Side-chain changes in a minibinder against the guanylate cyclase domain of Mb2235

The target was the guanylate cyclase domain of the uncharacterized protein Mb2235 from Mycobacterium bovis.

Target sequence: GIGFADLSSFTALTQALTPAQLQDLLTEFDAAVTDVVHADGGRLVKFIGDAVMWVSSSPERLVRAAVDLVDHPGARAAELQVRAGLAYGTVLALNGDYFGNPVNLAARLV

Starting binder sequence: MSEAIRRFIEELLRAFSEAPHLGAKLSAENSPDGKVRRLLARLIYVDEDGNELGYEDIKEEYPLPQ

The two are predicted to dock like this:
Amino acid sequence: GIGFADLSSFTALTQALTPAQLQDLLTEFDAAVTDVVHADGGRLVKFIGDAVMWVSSSPERLVRAAVDLVDHPGARAAELQVRAGLAYGTVLALNGDYFGNPVNLAARLV
Amino acid sequence: MSEAIRRFIEELLRAFSEAPHLGAKLSAENSPDGKVRRLLARLIYVDEDGNELGYEDIKEEYPLPQ
């Protein structure tokens, strides 16, 4: 399964925050994604702008990771909006990246 | 874990187990008055070629601490 997550309204955040505040926020987001994905046995694939892509071997792990990210305690406390797009299906693994209809679908939904 | 979060996860897992090809868009937000948090999903049912066949919306809410 394929997942993407990002910070909703990223452009508004870049306008409202100092560069230091933005860096802290992005560092916290990256750490939270890494912790959640690793705890569920998934693999981070890459960062794409303000979004992150990960893969999971089962729908259960994919869904649990996505819910943990969207409703992460840090996001609740900071009133951050995290959104996720998910898809399950056959993909081609090549050079540490993933390709196929599920990848395109998940990216479009985030 | 609140009951609403458990129901949200269970609904998602049921959908993924029953559909051969499924996408989902997930988000969460606080209500404007700050009293509840909403968990939102749109399930996108697709055929094996990726064409959208339909969708279903899921919503759960739980109270936030005052």
């Amino acid at each position: 399964g394929i997942g993407f997550a990002d910070l909703s309204s990223f452009t508004a955040l870049t306008q409202a925050l100092t560069p230091a505040q933005l860096q802290d926020l992005l560092t916290e987001f990256d750490a939270a994604v890494t912790d959640v994905v690793h705890a569920d046995g998934g693999r981070l694939v890459k960062f794409i702008g303000d979004a992150v892509m990960w893969v999971s071997s089962s729908p259960e792990r994919l869904v649990r990771a996505a819910v943990d990210l969207v409703d992460h305690p840090g996001a609740r406390a900071a009133e951050l909006q995290v959104r996720a797009g998910l898809a399950y299906g056959t993909v081609l693994a090549l050079n540490g990246d993933y390709f196929g209809n599920p990848v395109n679908l998940a990216a479009r939904l985030v | 874990m609140s009951e609403a979060i458990r129901r949200f996860i269970e609904e998602l897992l049921r959908a993924f187990s029953e559909a051969p090809h499924l996408g989902a868009k997930l988000s969460a937000e606080n209500s404007p008055d700050g009293k509840v948090r909403r968990l939102l999903a749109r399930l996108i049912y697709v055929d094996e070629d990726g064409n959208e066949l339909g969708y279903e919306d899921i919503k759960e809410e739980y109270p936030l601490p005052q």

All structures and binding outcomes described here were computed predictions, not measurements.

The binder mutant L12M was predicted to bind about as tightly as the starting design. Leucine and methionine both lay against target V63 from the binder's first helix, suggesting that either hydrophobic side chain could cover this spot. The change was not kept.

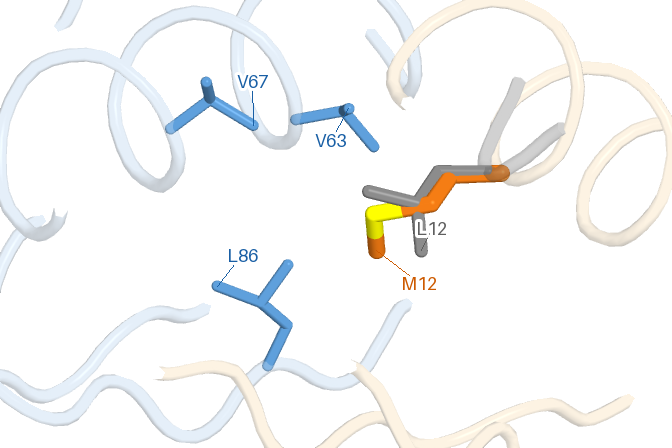
L12M with target V63, V67 and L86, showing the old side chain in gray, the new one in orange and target residues in blue. Dashes in these pictures mark polar contacts in a single prediction; the description keeps to bonds found in a majority of the models.

A28N, in the first strand, was predicted to bind more weakly and was dropped. Asparagine preserved alanine's contact with target V70 and added hydrogen bonds to the backbone of target V70 and V82. However, binder R37 lost its own bond to the V70 backbone, and binder Y62 lost its bond to target R76. The new bonds may not have repaid the cost of taking a polar amide out of water.

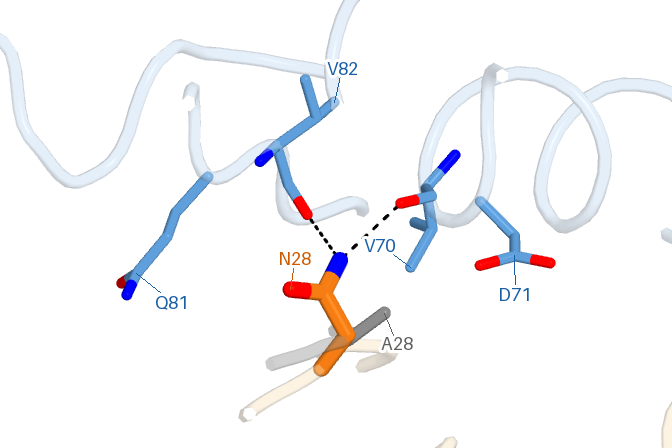
A28N with target V70, D71, Q81 and V82.

L13Y/A28Q/I44L/D49N ranked level with the starting design. Binder Y13 touched target P59 and E60, where leucine had touched E60 and V63, and binder Q28 added a hydrogen bond to the backbone of target V70. In the second strand, L44 only grazed target L109, which isoleucine had rested against, and loop residue N49 lost aspartate's faint contact with target N101. Gains and losses may have cancelled, but their separate effects were unknown. None of the changes was kept.

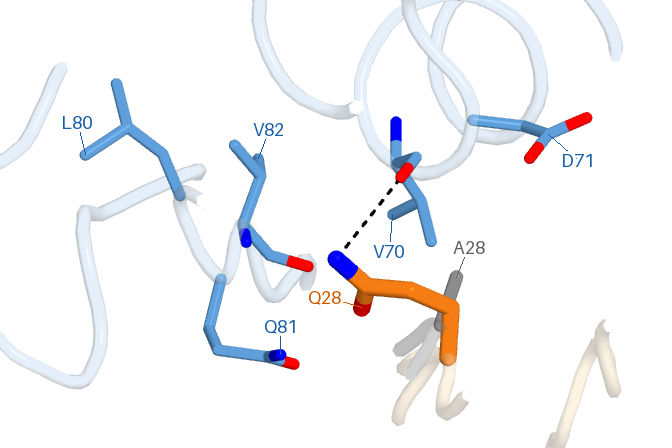
A28Q with target V70, D71, L80, Q81 and V82.

V46I, in the second strand, left predicted affinity about the same and was set aside. Valine had sat against target L105, whereas the larger isoleucine only brushed it, so the extra bulk brought no closer fit.

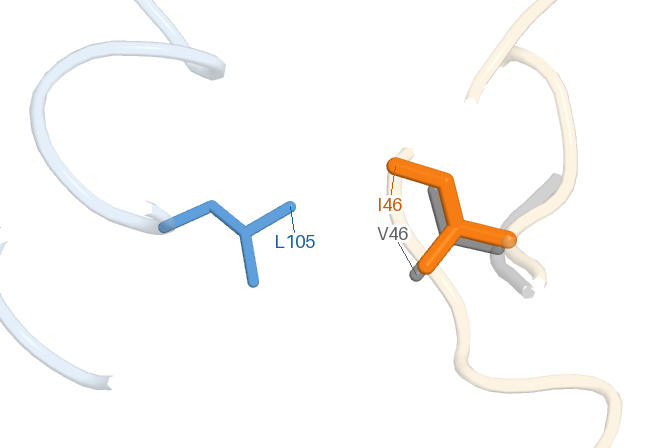
V46I with target L105.

L26Y was predicted to bind far more weakly than the starting design. From the first strand, leucine had nestled against target A66 and L86 while its backbone hydrogen-bonded to that of target A84. The mutant could not be placed reliably on the target, so its contacts were unknown. A plausible inference is that tyrosine was too bulky for this hydrophobic site.

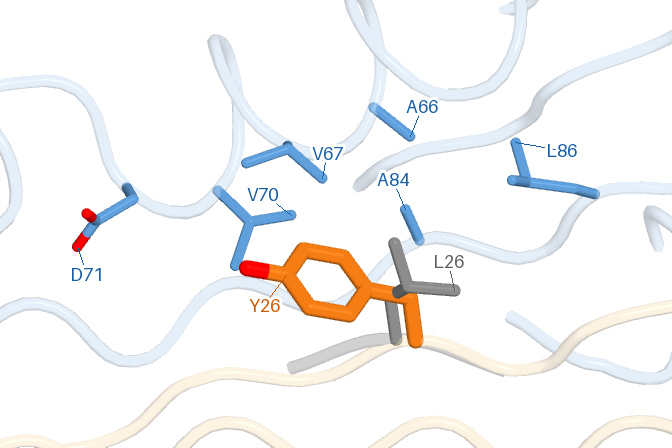
L26Y with target A66, V67, V70, D71, A84 and L86.

S27R, also in the first strand, had a neutral predicted effect and was not retained. Serine and arginine alike only skimmed target V70, V82 and R83, suggesting that this side chain contributed little.

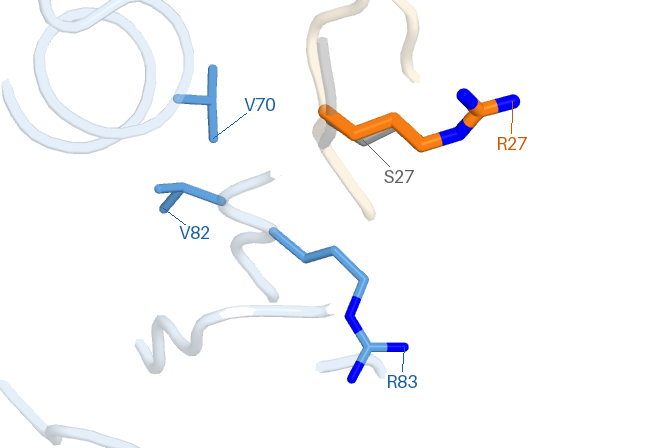
S27R with target V70, V82 and R83.

G23V came out behind the starting design in the prediction. This first-strand glycine had lightly touched target L86, A87, L105 and L109. Valine reached target F99, but the backbone hydrogen bond between binder L22 and target Y88 disappeared, as did the contacts of binder K25 with target L109 and binder L26 with target A66. Adding a side chain may have disturbed how the strand sat.

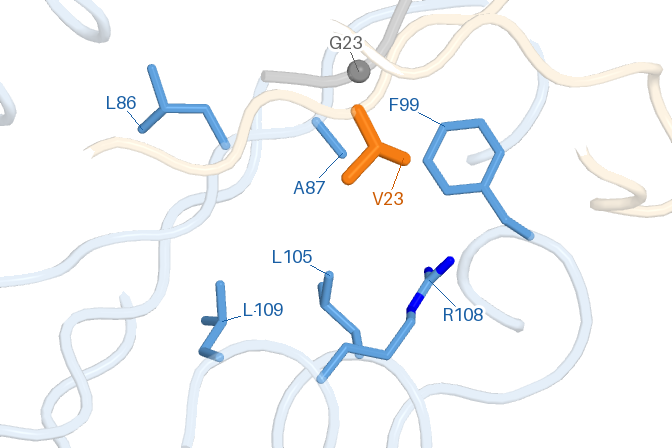
G23V with target L86, A87, F99, L105, R108 and L109.

F8M, in the first helix, ranked about the same as the starting design and was not kept. Methionine made only glancing contact with target V67, which phenylalanine had leaned on. New contacts along the helix, including binder I9 with target V63 and binder F16 with target A87, may have compensated.

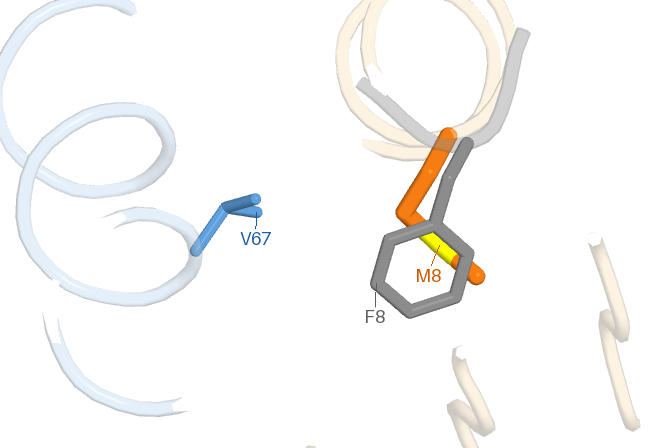
F8M with target V67.

For G23M, predicted affinity was far lower than for the starting design. Methionine pressed against target L109, which glycine had hardly reached, while binder I44 and V46 lost their contacts with target L109 and L105, respectively. Together with G23V, this suggested that glycine left room for the binder's strands to settle against the target.

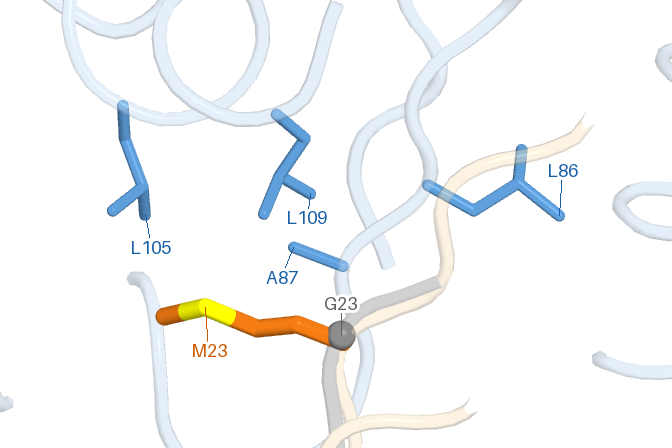
G23M with target L86, A87, L105 and L109.

L26D had a strongly negative predicted effect, and the starting design remained the best so far. No dependable binding arrangement emerged to compare with leucine's contacts at target A66 and L86. Burying a charge among such nonpolar residues is generally costly. With L26Y, the result pointed to a site selective for both size and hydrophobicity.

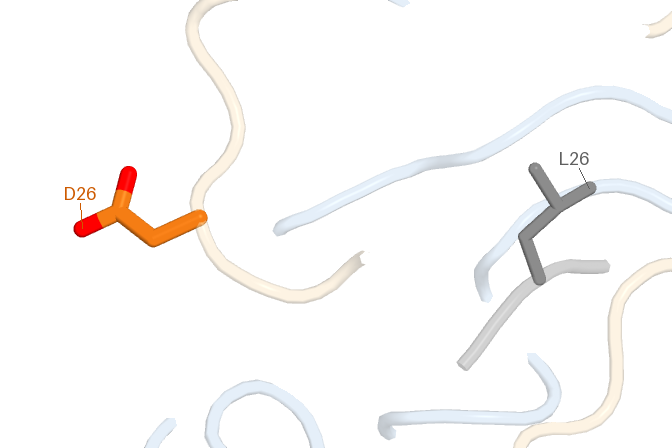
L26D, with the old binder laid onto the new pose and no target residue near enough to be drawn.

L13I was predicted to bind more tightly and became the best design so far. Isoleucine touched the same target residues as leucine, E60 and V63, so the differences lay elsewhere. Binder I9 gained contact with target R64, and binder F16 with target L86 and A87, although binder R37 lost its hydrogen bond to the backbone of target V70. Isoleucine's branching may have seated the first helix better, but similar gains in neutral mutants made this explanation uncertain.

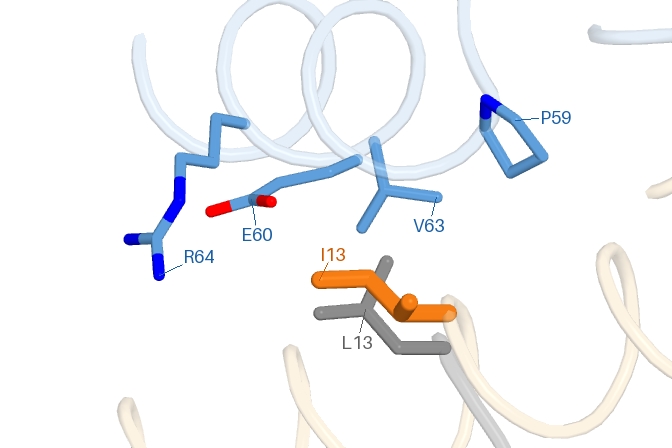
L13I with target P59, E60, V63 and R64.

G50N, added to the L13I design, ranked higher and was carried forward. The loop glycine had made only slight contact with target R108. Asparagine rested against target N101 and hydrogen-bonded to its backbone, while its own backbone bonded to target R108. These polar contacts probably anchored the loop, outweighing the loss of binder F16's contact with target P59 and binder L22's backbone bond to target Y88.

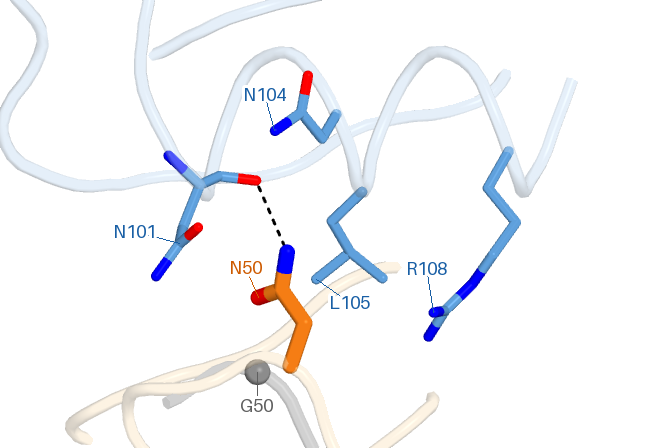
G50N with target N101, N104, L105 and R108.

K25L, in the first strand, was predicted to bind about as tightly as the best design so far, L13I/G50N, and was not adopted in this step. Leucine maintained lysine's contact with target L109 and also reached target R83 and V110. Touching more of the target did not in itself raise predicted affinity.

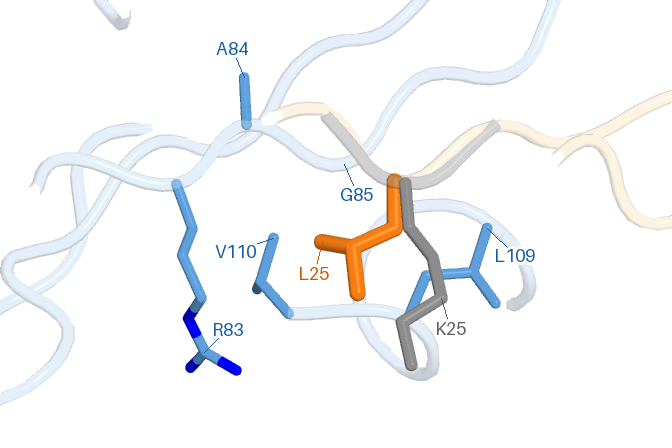
K25L with target R83, A84, G85, L109 and V110.

K25E came out even with the best design so far in the prediction and was set aside. Glutamate lay against target L109 as lysine had. Binder F16 regained target P59, while binder N50 lost its backbone bond to target R108. The tolerance of positive, neutral and negative side chains suggested that charge mattered little here.

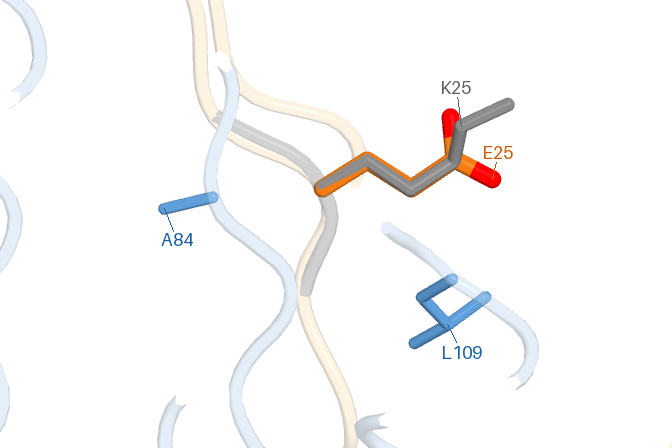
K25E with target A84 and L109.

I5T/L12I/S17Y/K25L was predicted to bind slightly more tightly, and all four changes were kept. In the first helix, binder S17 had scarcely reached target P59, whereas tyrosine lay against target P59 and E60 and hydrogen-bonded to E60. Binder T5 stayed at the margin near target V67, and binder I12 and L25 preserved the contacts with target V63 and L109, respectively. Binder I13 and F16 gained contact with target P59, while binder L26 lost target A66. Tyrosine's ring and hydroxyl plausibly suited the neighboring proline and glutamate, but the small gain could not be assigned to any one change.

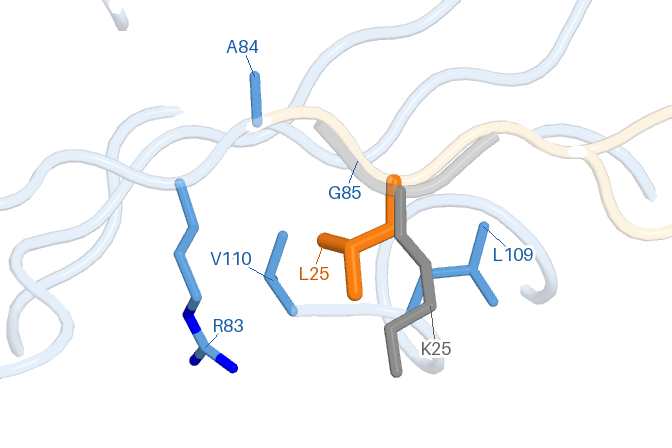
K25L within the combined mutant, with target R83, A84, G85, L109 and V110.

N50D ranked lower than the best design so far, so asparagine stayed. Aspartate lost the hydrogen bonds to target N101 and R108 and only brushed that surface, while binder V46 lost contact with target L105. Asparagine's amide can donate a hydrogen bond to a backbone carbonyl and aspartate's carboxylate cannot, which probably mattered more than any attraction to the nearby arginine.

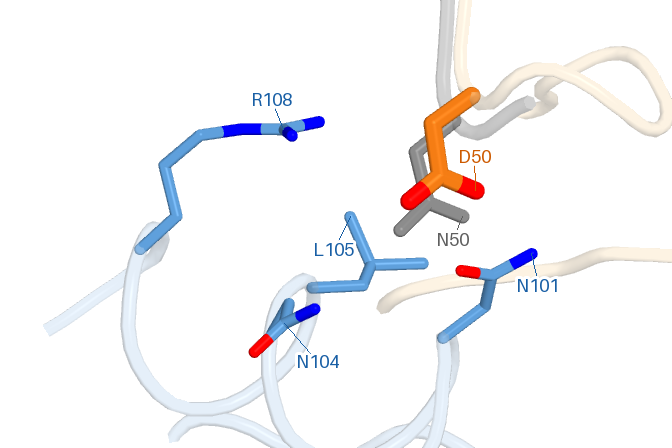
N50D with target N101, N104, L105 and R108.

The best design overall carried I5T/L12I/L13I/S17Y/K25L/G50N. It was predicted to bind far more tightly than the starting design, and its interface was modelled with confidence.

Final binder sequence: MSEATRRFIEEIIRAFYEAPHLGALLSAENSPDGKVRRLLARLIYVDEDNNELGYEDIKEEYPLPQ

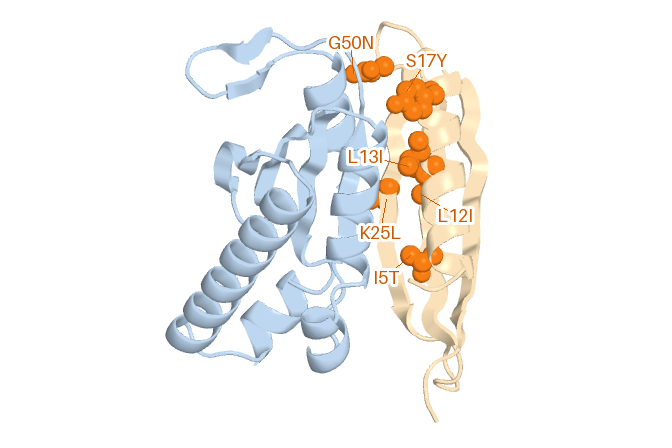
The whole final complex, with the target in pale blue, the binder in pale orange and side chains that differ from the start as orange spheres.

Against this target, the predictions favored a hydrophobic helix face, with binder F8, I9, I12, I13 and F16 covering the patch around target P59, V63 and V67. Isoleucine was preferred to leucine at position 13, and Y17 offered a bond to target E60, though its benefit was not isolated. Binder A24 and L26 paired through their backbones with target L86 and A84, and hydrophobic binder I44 and V46 met target L109 and L105. Polar contacts came from binder N50, whose neutral amide was favored beside target N101, and from binder R37 and Y62, which bonded to target D71 but were never varied.

Binder positions 8, 12, 25, 27 and 46 tolerated the single changes tried. The predictions favored keeping glycine at 23, leucine at 26 and alanine at 28, and avoiding added bulk at 23, tyrosine or aspartate at 26, asparagine at 28 and aspartate at 50.